The target is the heme-degrading monooxygenase HmoA from Actinomycetes.

Target sequence: MITLVNKVTVTGDLAEFERAHSAVAEFMRVQPGARRFQLLRSAEDPTVFVEVAEWESRDHHARALAAPGFYERAGVMRSLAEFERAMYDVVRTEEPSSGA

Starting antibody Fv: VH: QVQLLESGGKLVKPGGSLRLSCAASGFTSNDVSAIWIRQAPGKGLEWISYILLFVGYKIYADSLMGRFTISRDNAKNSLYLQMNSLRTEDTAVYYCARQVAEKDEGGSFAVYTDHWGQGTLVTVSS VL: DIVMTQSPLSLPVTPGEPASISCRSSQSLLSNEGKLYLEWYLQKPGQSPQLLIYLASKLYSGVPDRFSGSGSGTDFTLKISRVEAEDAGVYYCMQRFKIPYTFGGGTKVEIK

All structures and binding outcomes here are computer predictions, reflecting a model's assessment of the interface rather than any measurement.

## Round 1: Heavy 32, 59 and 110

Heavy V32I, I59K and A110H (numbered sequentially along each chain) together ranked worse than the start. They enlarged a hydrophobic side chain in CDR-H1, added a positive charge to CDR-H2 and put an imidazole ring in CDR-H3. Neither design could be placed reliably on the target, so contacts could not explain the result.

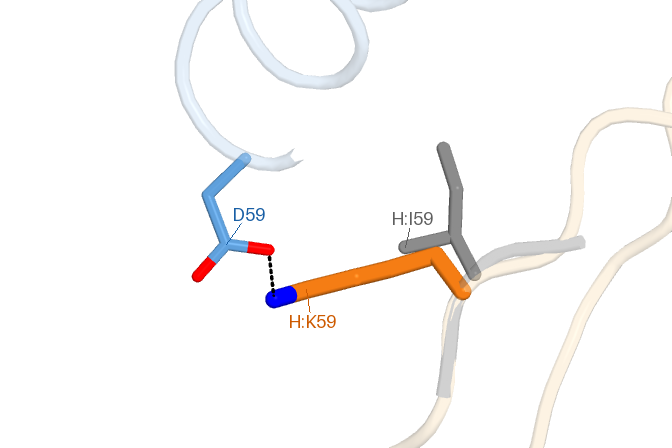
Heavy I59K near target Asp59, with the old binder laid onto the new pose, the old side chain in gray, the new one in orange and the target in blue. Throughout, dashed lines are the polar contacts of just the one model drawn; the text goes by what most predictions agree on, which may be fewer bonds.

## Round 2: Heavy 54

With heavy F54P, the starting design became less likely to bind, by the model. Proline removes an aromatic ring and restricts the backbone, which may have disturbed CDR-H2, but the binding position remained too uncertain to tell.

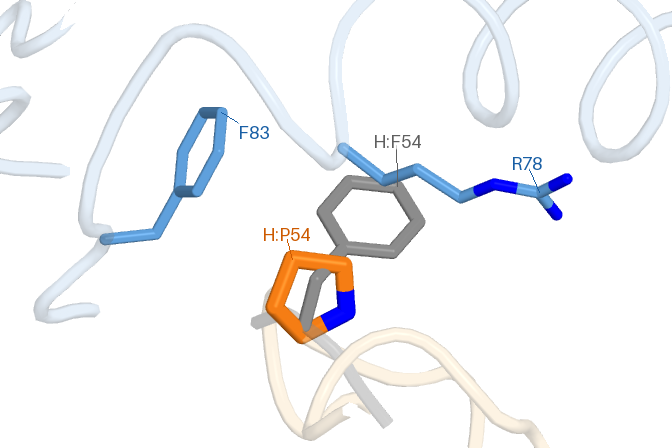
Heavy F54P near target Arg78 and Phe83, with the old binder laid onto the new pose.

## Round 3: Heavy 109

Heavy F109S also ranked worse than the start, which remained the best design so far. A large CDR-H3 ring gave way to a small polar group, again with no dependable contacts to interpret.

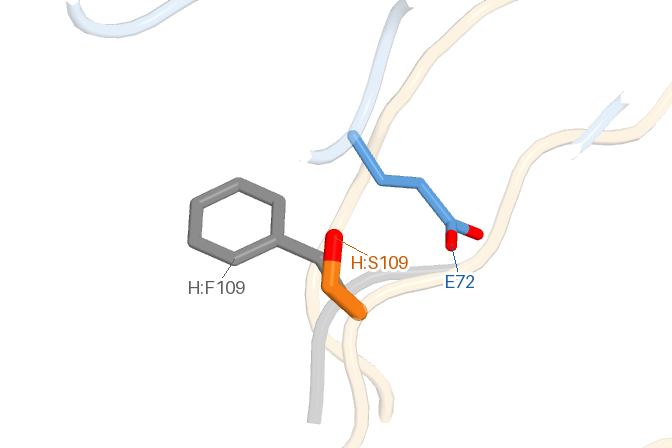
Heavy F109S near target Glu72, with the old binder superimposed on the new pose.

## Round 4: Heavy 101, 109 and 111

Heavy A101L, F109Y and V111T ranked better, and all three CDR-H3 changes were carried forward. The antibody now had a well-defined position. Heavy Leu101 lay against target Tyr71, while heavy Tyr109 covered target Glu72, Gly75 and Val76. Heavy Thr111 rested on target Glu72 and hydrogen-bonded to it, including through the backbone.

Leucine offers an aromatic neighbour more nonpolar surface than alanine does, and threonine adds a hydroxyl suited to a carboxylate. Either could have helped, but no change was tested alone.

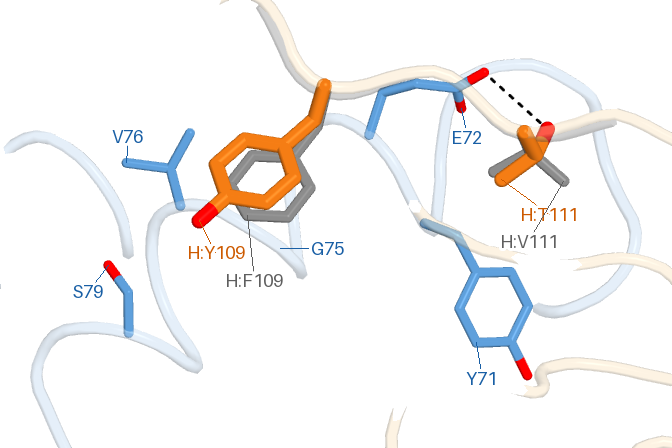
Heavy F109Y and V111T with target Tyr71, Glu72, Gly75, Val76 and Ser79.

## Round 5: Heavy 54

Heavy F54E made the design far more likely to bind, by the model, and was kept. The phenylalanine had only grazed target Tyr71 and Arg85. Glutamate instead hydrogen-bonded to target Tyr71 and formed salt bridges with target Arg78 and Arg85.

A carboxylate complements both the arginines' positive charge and the tyrosine's hydroxyl, which probably explains the gain. It came even though heavy Val55 lost contact with target Arg85, and heavy Tyr57 with target His61.

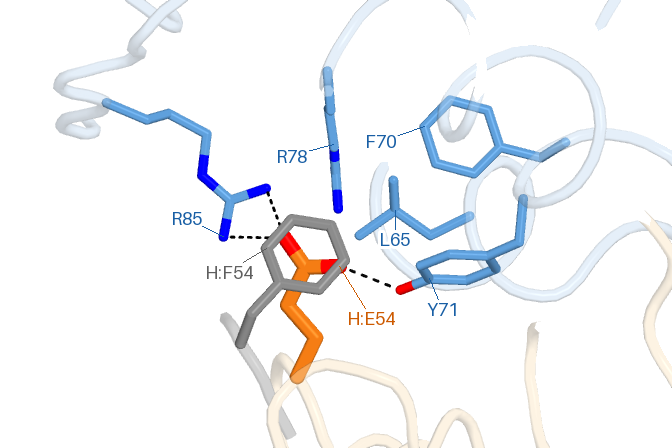
Heavy F54E among target Leu65, Phe70, Tyr71, Arg78 and Arg85.

## Round 6: Heavy 57, 101 and 109

The combination of heavy Y57P, L101M and Y109S ranked far worse and was dropped. Heavy Tyr57 had lain along target Asp59, Ala62 and Arg63, hydrogen-bonding to the arginine, while the other two positions had covered the stretch from target Tyr71 to Val76. The variant had no reliable placement. Removing two broad rings may have undermined both patches at once.

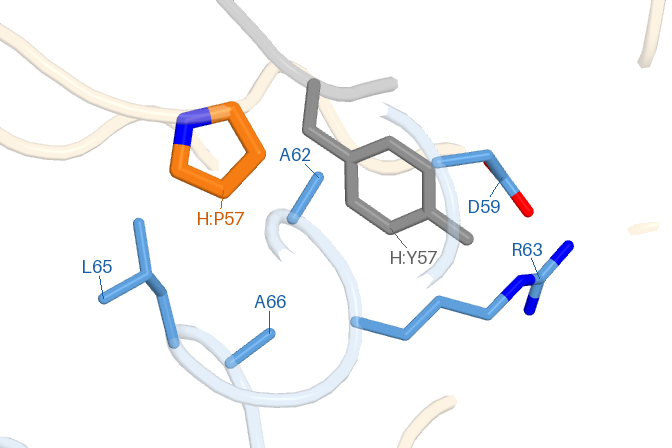
Heavy Y57P with target Asp59, Ala62, Arg63, Leu65 and Ala66.

## Round 7: Heavy 55 and 111, light 97

Heavy V55L and T111V with light F97Q left the ranking about the same and were not kept. Heavy residue 55 traded target Leu65 for Arg85, and light residue 97 still only brushed target Pro68. Heavy Val111 stayed against target Glu72 but lost threonine's hydrogen bonds. Either those bonds mattered little, or new contacts, such as those of heavy Tyr57 with target Arg58 and His61, compensated.

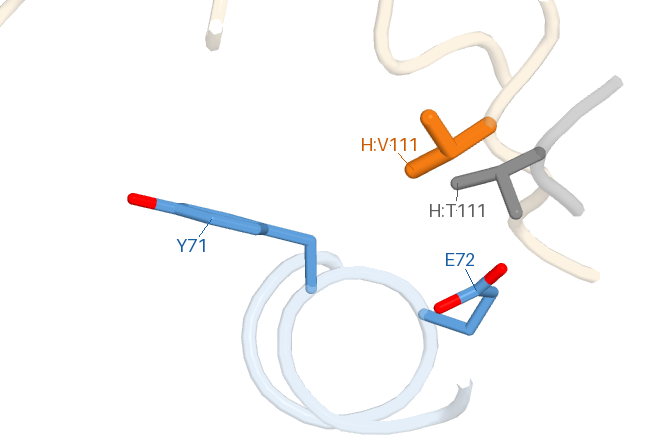
Heavy T111V beside target Tyr71 and Glu72.

## Round 8: Heavy 52

On its own, heavy L52V ranked worse, so leucine stayed. It had spanned target Leu65 and Tyr71, whereas the shorter valine reached only Leu65. In this setting, losing the aromatic neighbour apparently outweighed the new contacts of heavy Tyr57 with target Arg58, His61 and Met87.

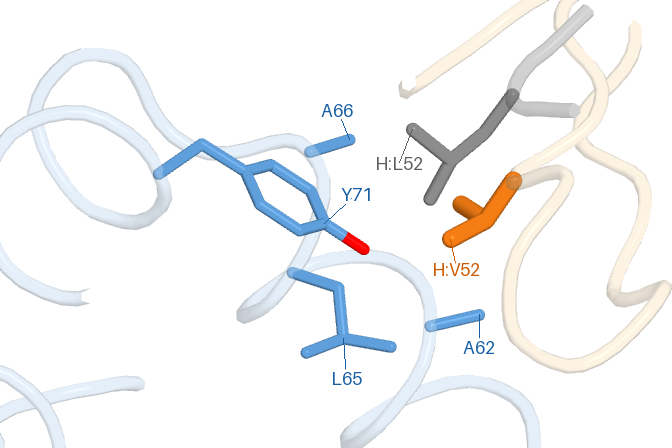
Heavy L52V with target Ala62, Leu65, Ala66 and Tyr71.

## Round 9: Heavy 32, light 37 and 97

A variant carrying heavy V32T, light Y37F and light F97L was about as likely to bind, by the model, as the best design so far, and was set aside. Heavy Thr32 preserved valine's contact with target Tyr71. Light Phe37 stayed on target Pro68 but, lacking a hydroxyl, lost the hydrogen bond to the backbone of target Gly69. Light Leu97 made fuller contact with target Pro68, perhaps offsetting that loss.

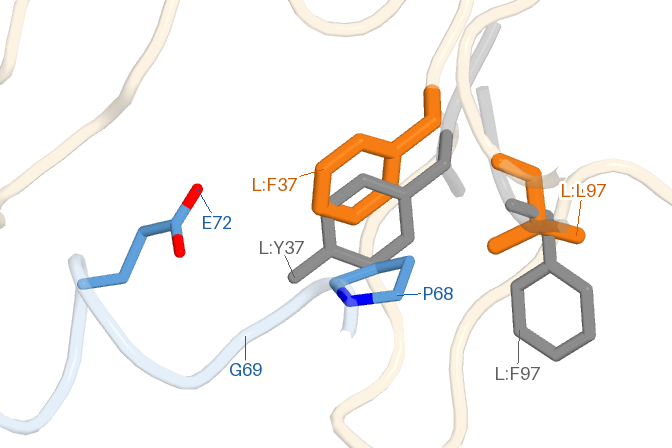
Light Y37F and F97L near target Pro68, Gly69 and Glu72.

## Round 10: Heavy 55, 101 and 111

Heavy V55A, L101K and T111I ranked far worse and were discarded. They shortened the side chain on target Leu65, put a charge where leucine had met target Tyr71, and removed the hydroxyl beside target Glu72. Each was a plausible cost, but the variant's placement was too uncertain to show what replaced those contacts.

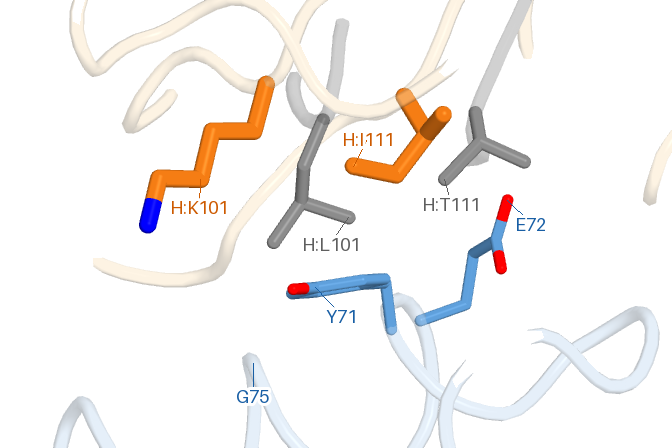
Heavy T111I and L101K with target Tyr71, Glu72 and Gly75.

## Round 11: Heavy 56, light 58 and 97

Heavy G56D, light K58N and light F97M ranked better, giving a new best design so far. The first two positions made no consistent target contact before or after, and methionine skimmed target Pro68 as phenylalanine had. Elsewhere, heavy Tyr57 gained contact with target Ala66, and light Tyr37 gained a hydrogen bond to target Glu72. The changed residues' own contacts did not explain the improvement, which may have been indirect.

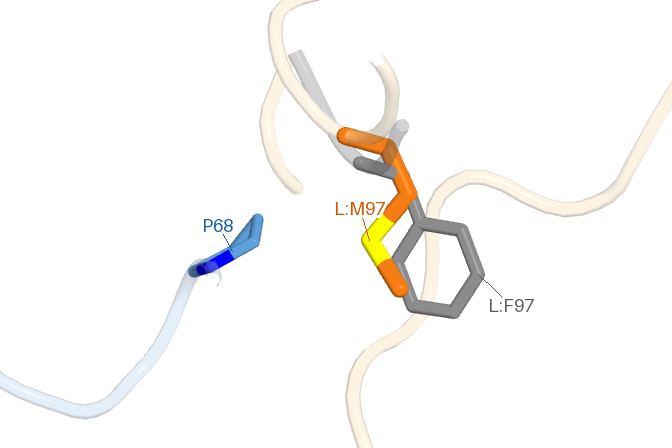
Light F97M beside target Pro68.

## Round 12: Light 31

Light S31N made little difference to the ranking and was not retained. Serine had no lasting target contact, and the longer asparagine only just reached target Pro68 and Gly69, presumably too lightly to matter.

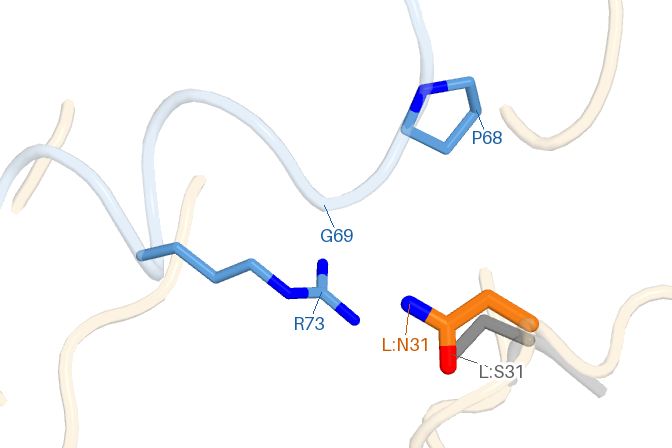
Light S31N near target Pro68, Gly69 and Arg73.

## Round 13: Heavy 54 and 101, light 33

After heavy E54L, heavy L101P and light E33Q, the design was far less likely to bind, by the model, and the changes were dropped. No dependable pose remained. Leucine could not reproduce the salt bridges of heavy Glu54, and proline replaced a side chain resting on target Tyr71. Light Glu33 had paired with target Arg73, though it also sat near the like-charged target Glu72. Losing both acids probably hurt, but their effects could not be separated from the proline's.

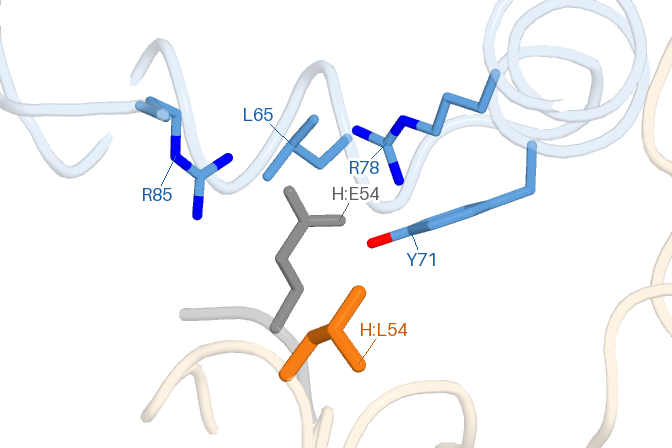
Heavy E54L with target Leu65, Tyr71, Arg78 and Arg85, the variant laid onto the earlier design's pose.

## Round 14: Heavy 55 and 57, light 37

Heavy V55S and Y57N with light Y37F ranked far worse and were rejected. Heavy Val55 had contacted target Ala62 and Leu65, but serine only grazed Leu65. Heavy Asn57 kept target Ala62 and hydrogen-bonded to target His61, giving up Arg63 and Ala66. Light Phe37 lost the hydrogen bonds to target Gly69 and Glu72.

The antibody also shifted, gaining contacts through heavy Ser29 and Ile59 but losing the bond between heavy Glu54 and target Tyr71. Smaller polar side chains may have seated CDR-H2 less well on the helix.

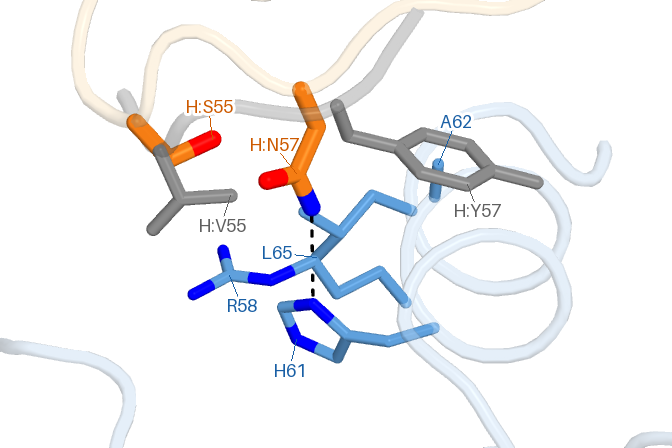
Heavy Y57N and V55S near target Arg58, His61, Ala62 and Leu65, with the old binder laid onto the new pose.

## Round 15: Heavy 32, 52 and 55

Heavy V32P, L52V and V55I together ranked better and were carried forward. Heavy Pro32 kept the contact with target Tyr71. Heavy Val52 again lost that tyrosine, but now touched target Ala62 as well as Leu65. Heavy Ile55 added target His61 to Ala62 and Leu65. Nearby, heavy Glu54 exchanged packing against target Arg85 for Tyr71, and heavy Tyr57 left target Arg63 and Ala66 for Arg58 and a hydrogen bond to Asp59.

Since heavy L52V alone had ranked worse, its effect probably depended on its neighbours or was outweighed by them. The larger isoleucine may have made up for the smaller valine.

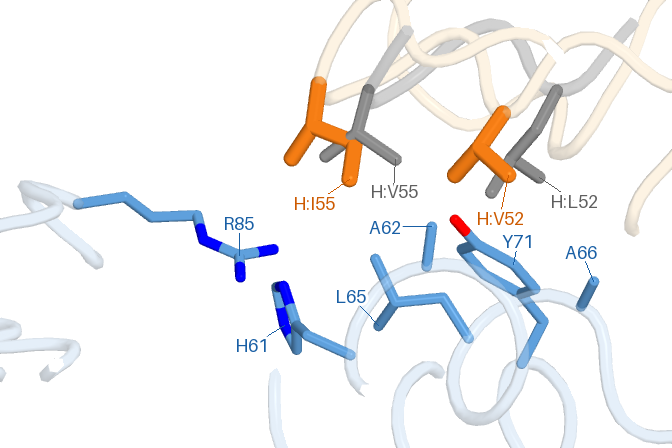
Heavy V55I and L52V with target His61, Ala62, Leu65, Ala66, Tyr71 and Arg85.

## Round 16: Heavy 55 and 110, light 97

Heavy I55V, heavy A110V and light M97F made binding less likely, by the model, and were not kept. Heavy Val55 held target Leu65 but lost His61 and Ala62. Heavy residue 110 remained marginal to target Glu72, while light Phe97 sat more fully on target Pro68. Heavy Glu54 also lost packing against target Leu65 and Tyr71, and heavy Thr111 its backbone bond to target Glu72, suggesting a looser fit across both heavy loops.

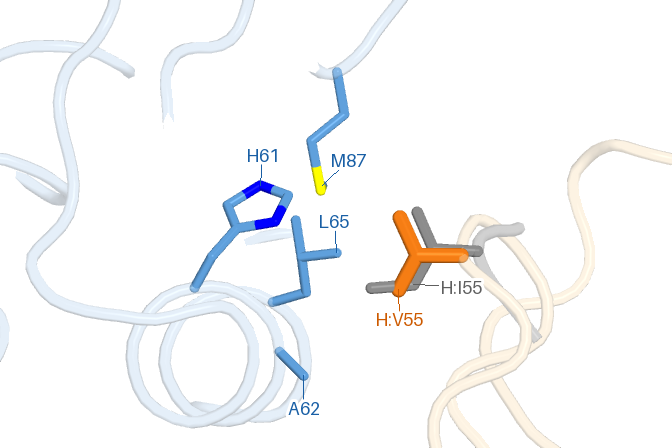
Heavy I55V with target His61, Ala62, Leu65 and Met87.

## Round 17: Heavy 55, 101 and 111

Heavy I55L, L101R and T111L ranked far worse, leaving the best design so far unchanged. The variant could not be positioned reliably. The changes altered the branching against target His61, Ala62 and Leu65 and, as in round 10, introduced a charge by target Tyr71 and removed the hydroxyl by target Glu72. That shared pairing may be unfavorable, though neither part was isolated.

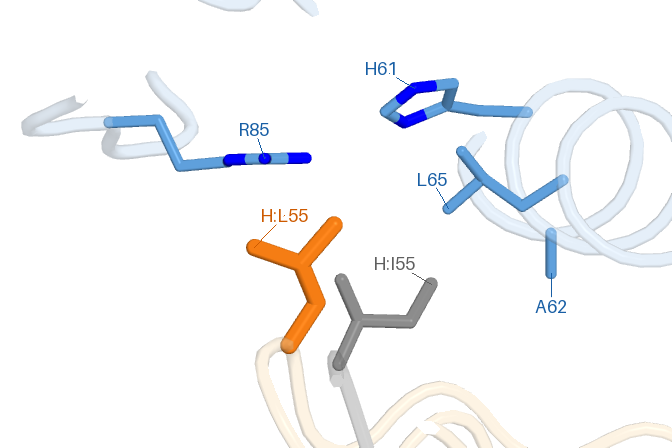
Heavy I55L with target His61, Ala62, Leu65 and Arg85.

## The resulting design

The overall best came from round 15 and ranked far better than the start. It carried heavy V32P, L52V, F54E, V55I, G56D, A101L, F109Y and V111T, with light K58N and F97M.

Final sequence: VH: QVQLLESGGKLVKPGGSLRLSCAASGFTSNDPSAIWIRQAPGKGLEWISYIVLEIDYKIYADSLMGRFTISRDNAKNSLYLQMNSLRTEDTAVYYCARQVLEKDEGGSYATYTDHWGQGTLVTVSS VL: DIVMTQSPLSLPVTPGEPASISCRSSQSLLSNEGKLYLEWYLQKPGQSPQLLIYLASNLYSGVPDRFSGSGSGTDFTLKISRVEAEDAGVYYCMQRMKIPYTFGGGTKVEIK

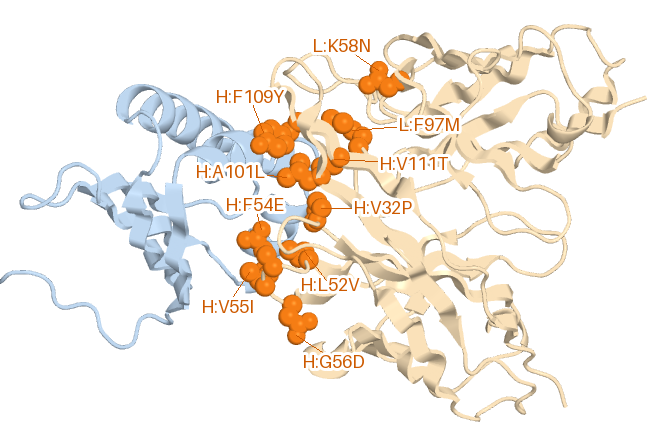
The final complex, with the target in pale blue, the binder in pale orange and side chains that differ from the start as orange spheres.

## What this target wants

Most clearly, the predictions favor glutamate at heavy 54, facing target Arg78, Arg85 and Tyr71. Around it they favor nonpolar side chains: heavy Val52 together with Ile55 on target Ala62 and Leu65, and heavy Pro32 and Leu101 on target Tyr71. They also favor broad rings on the helices, with heavy Tyr57 by target Asp59 and Ala62, and heavy Tyr109 over target Gly75 and Val76.

In the favored design, heavy Thr111 and light Tyr37 offered hydroxyls to target Glu72, and light Glu33 paired with target Arg73. Each hydroxyl was lost in one combination without a net cost, so neither was shown to be essential.

The predictions argue against removing the acid at heavy 54, placing a positive charge or proline at heavy 101, shrinking heavy 55, 57 or 109, and shortening heavy 52 alone. Most of these warnings rest on grouped changes, so they apply most firmly to the combinations tried.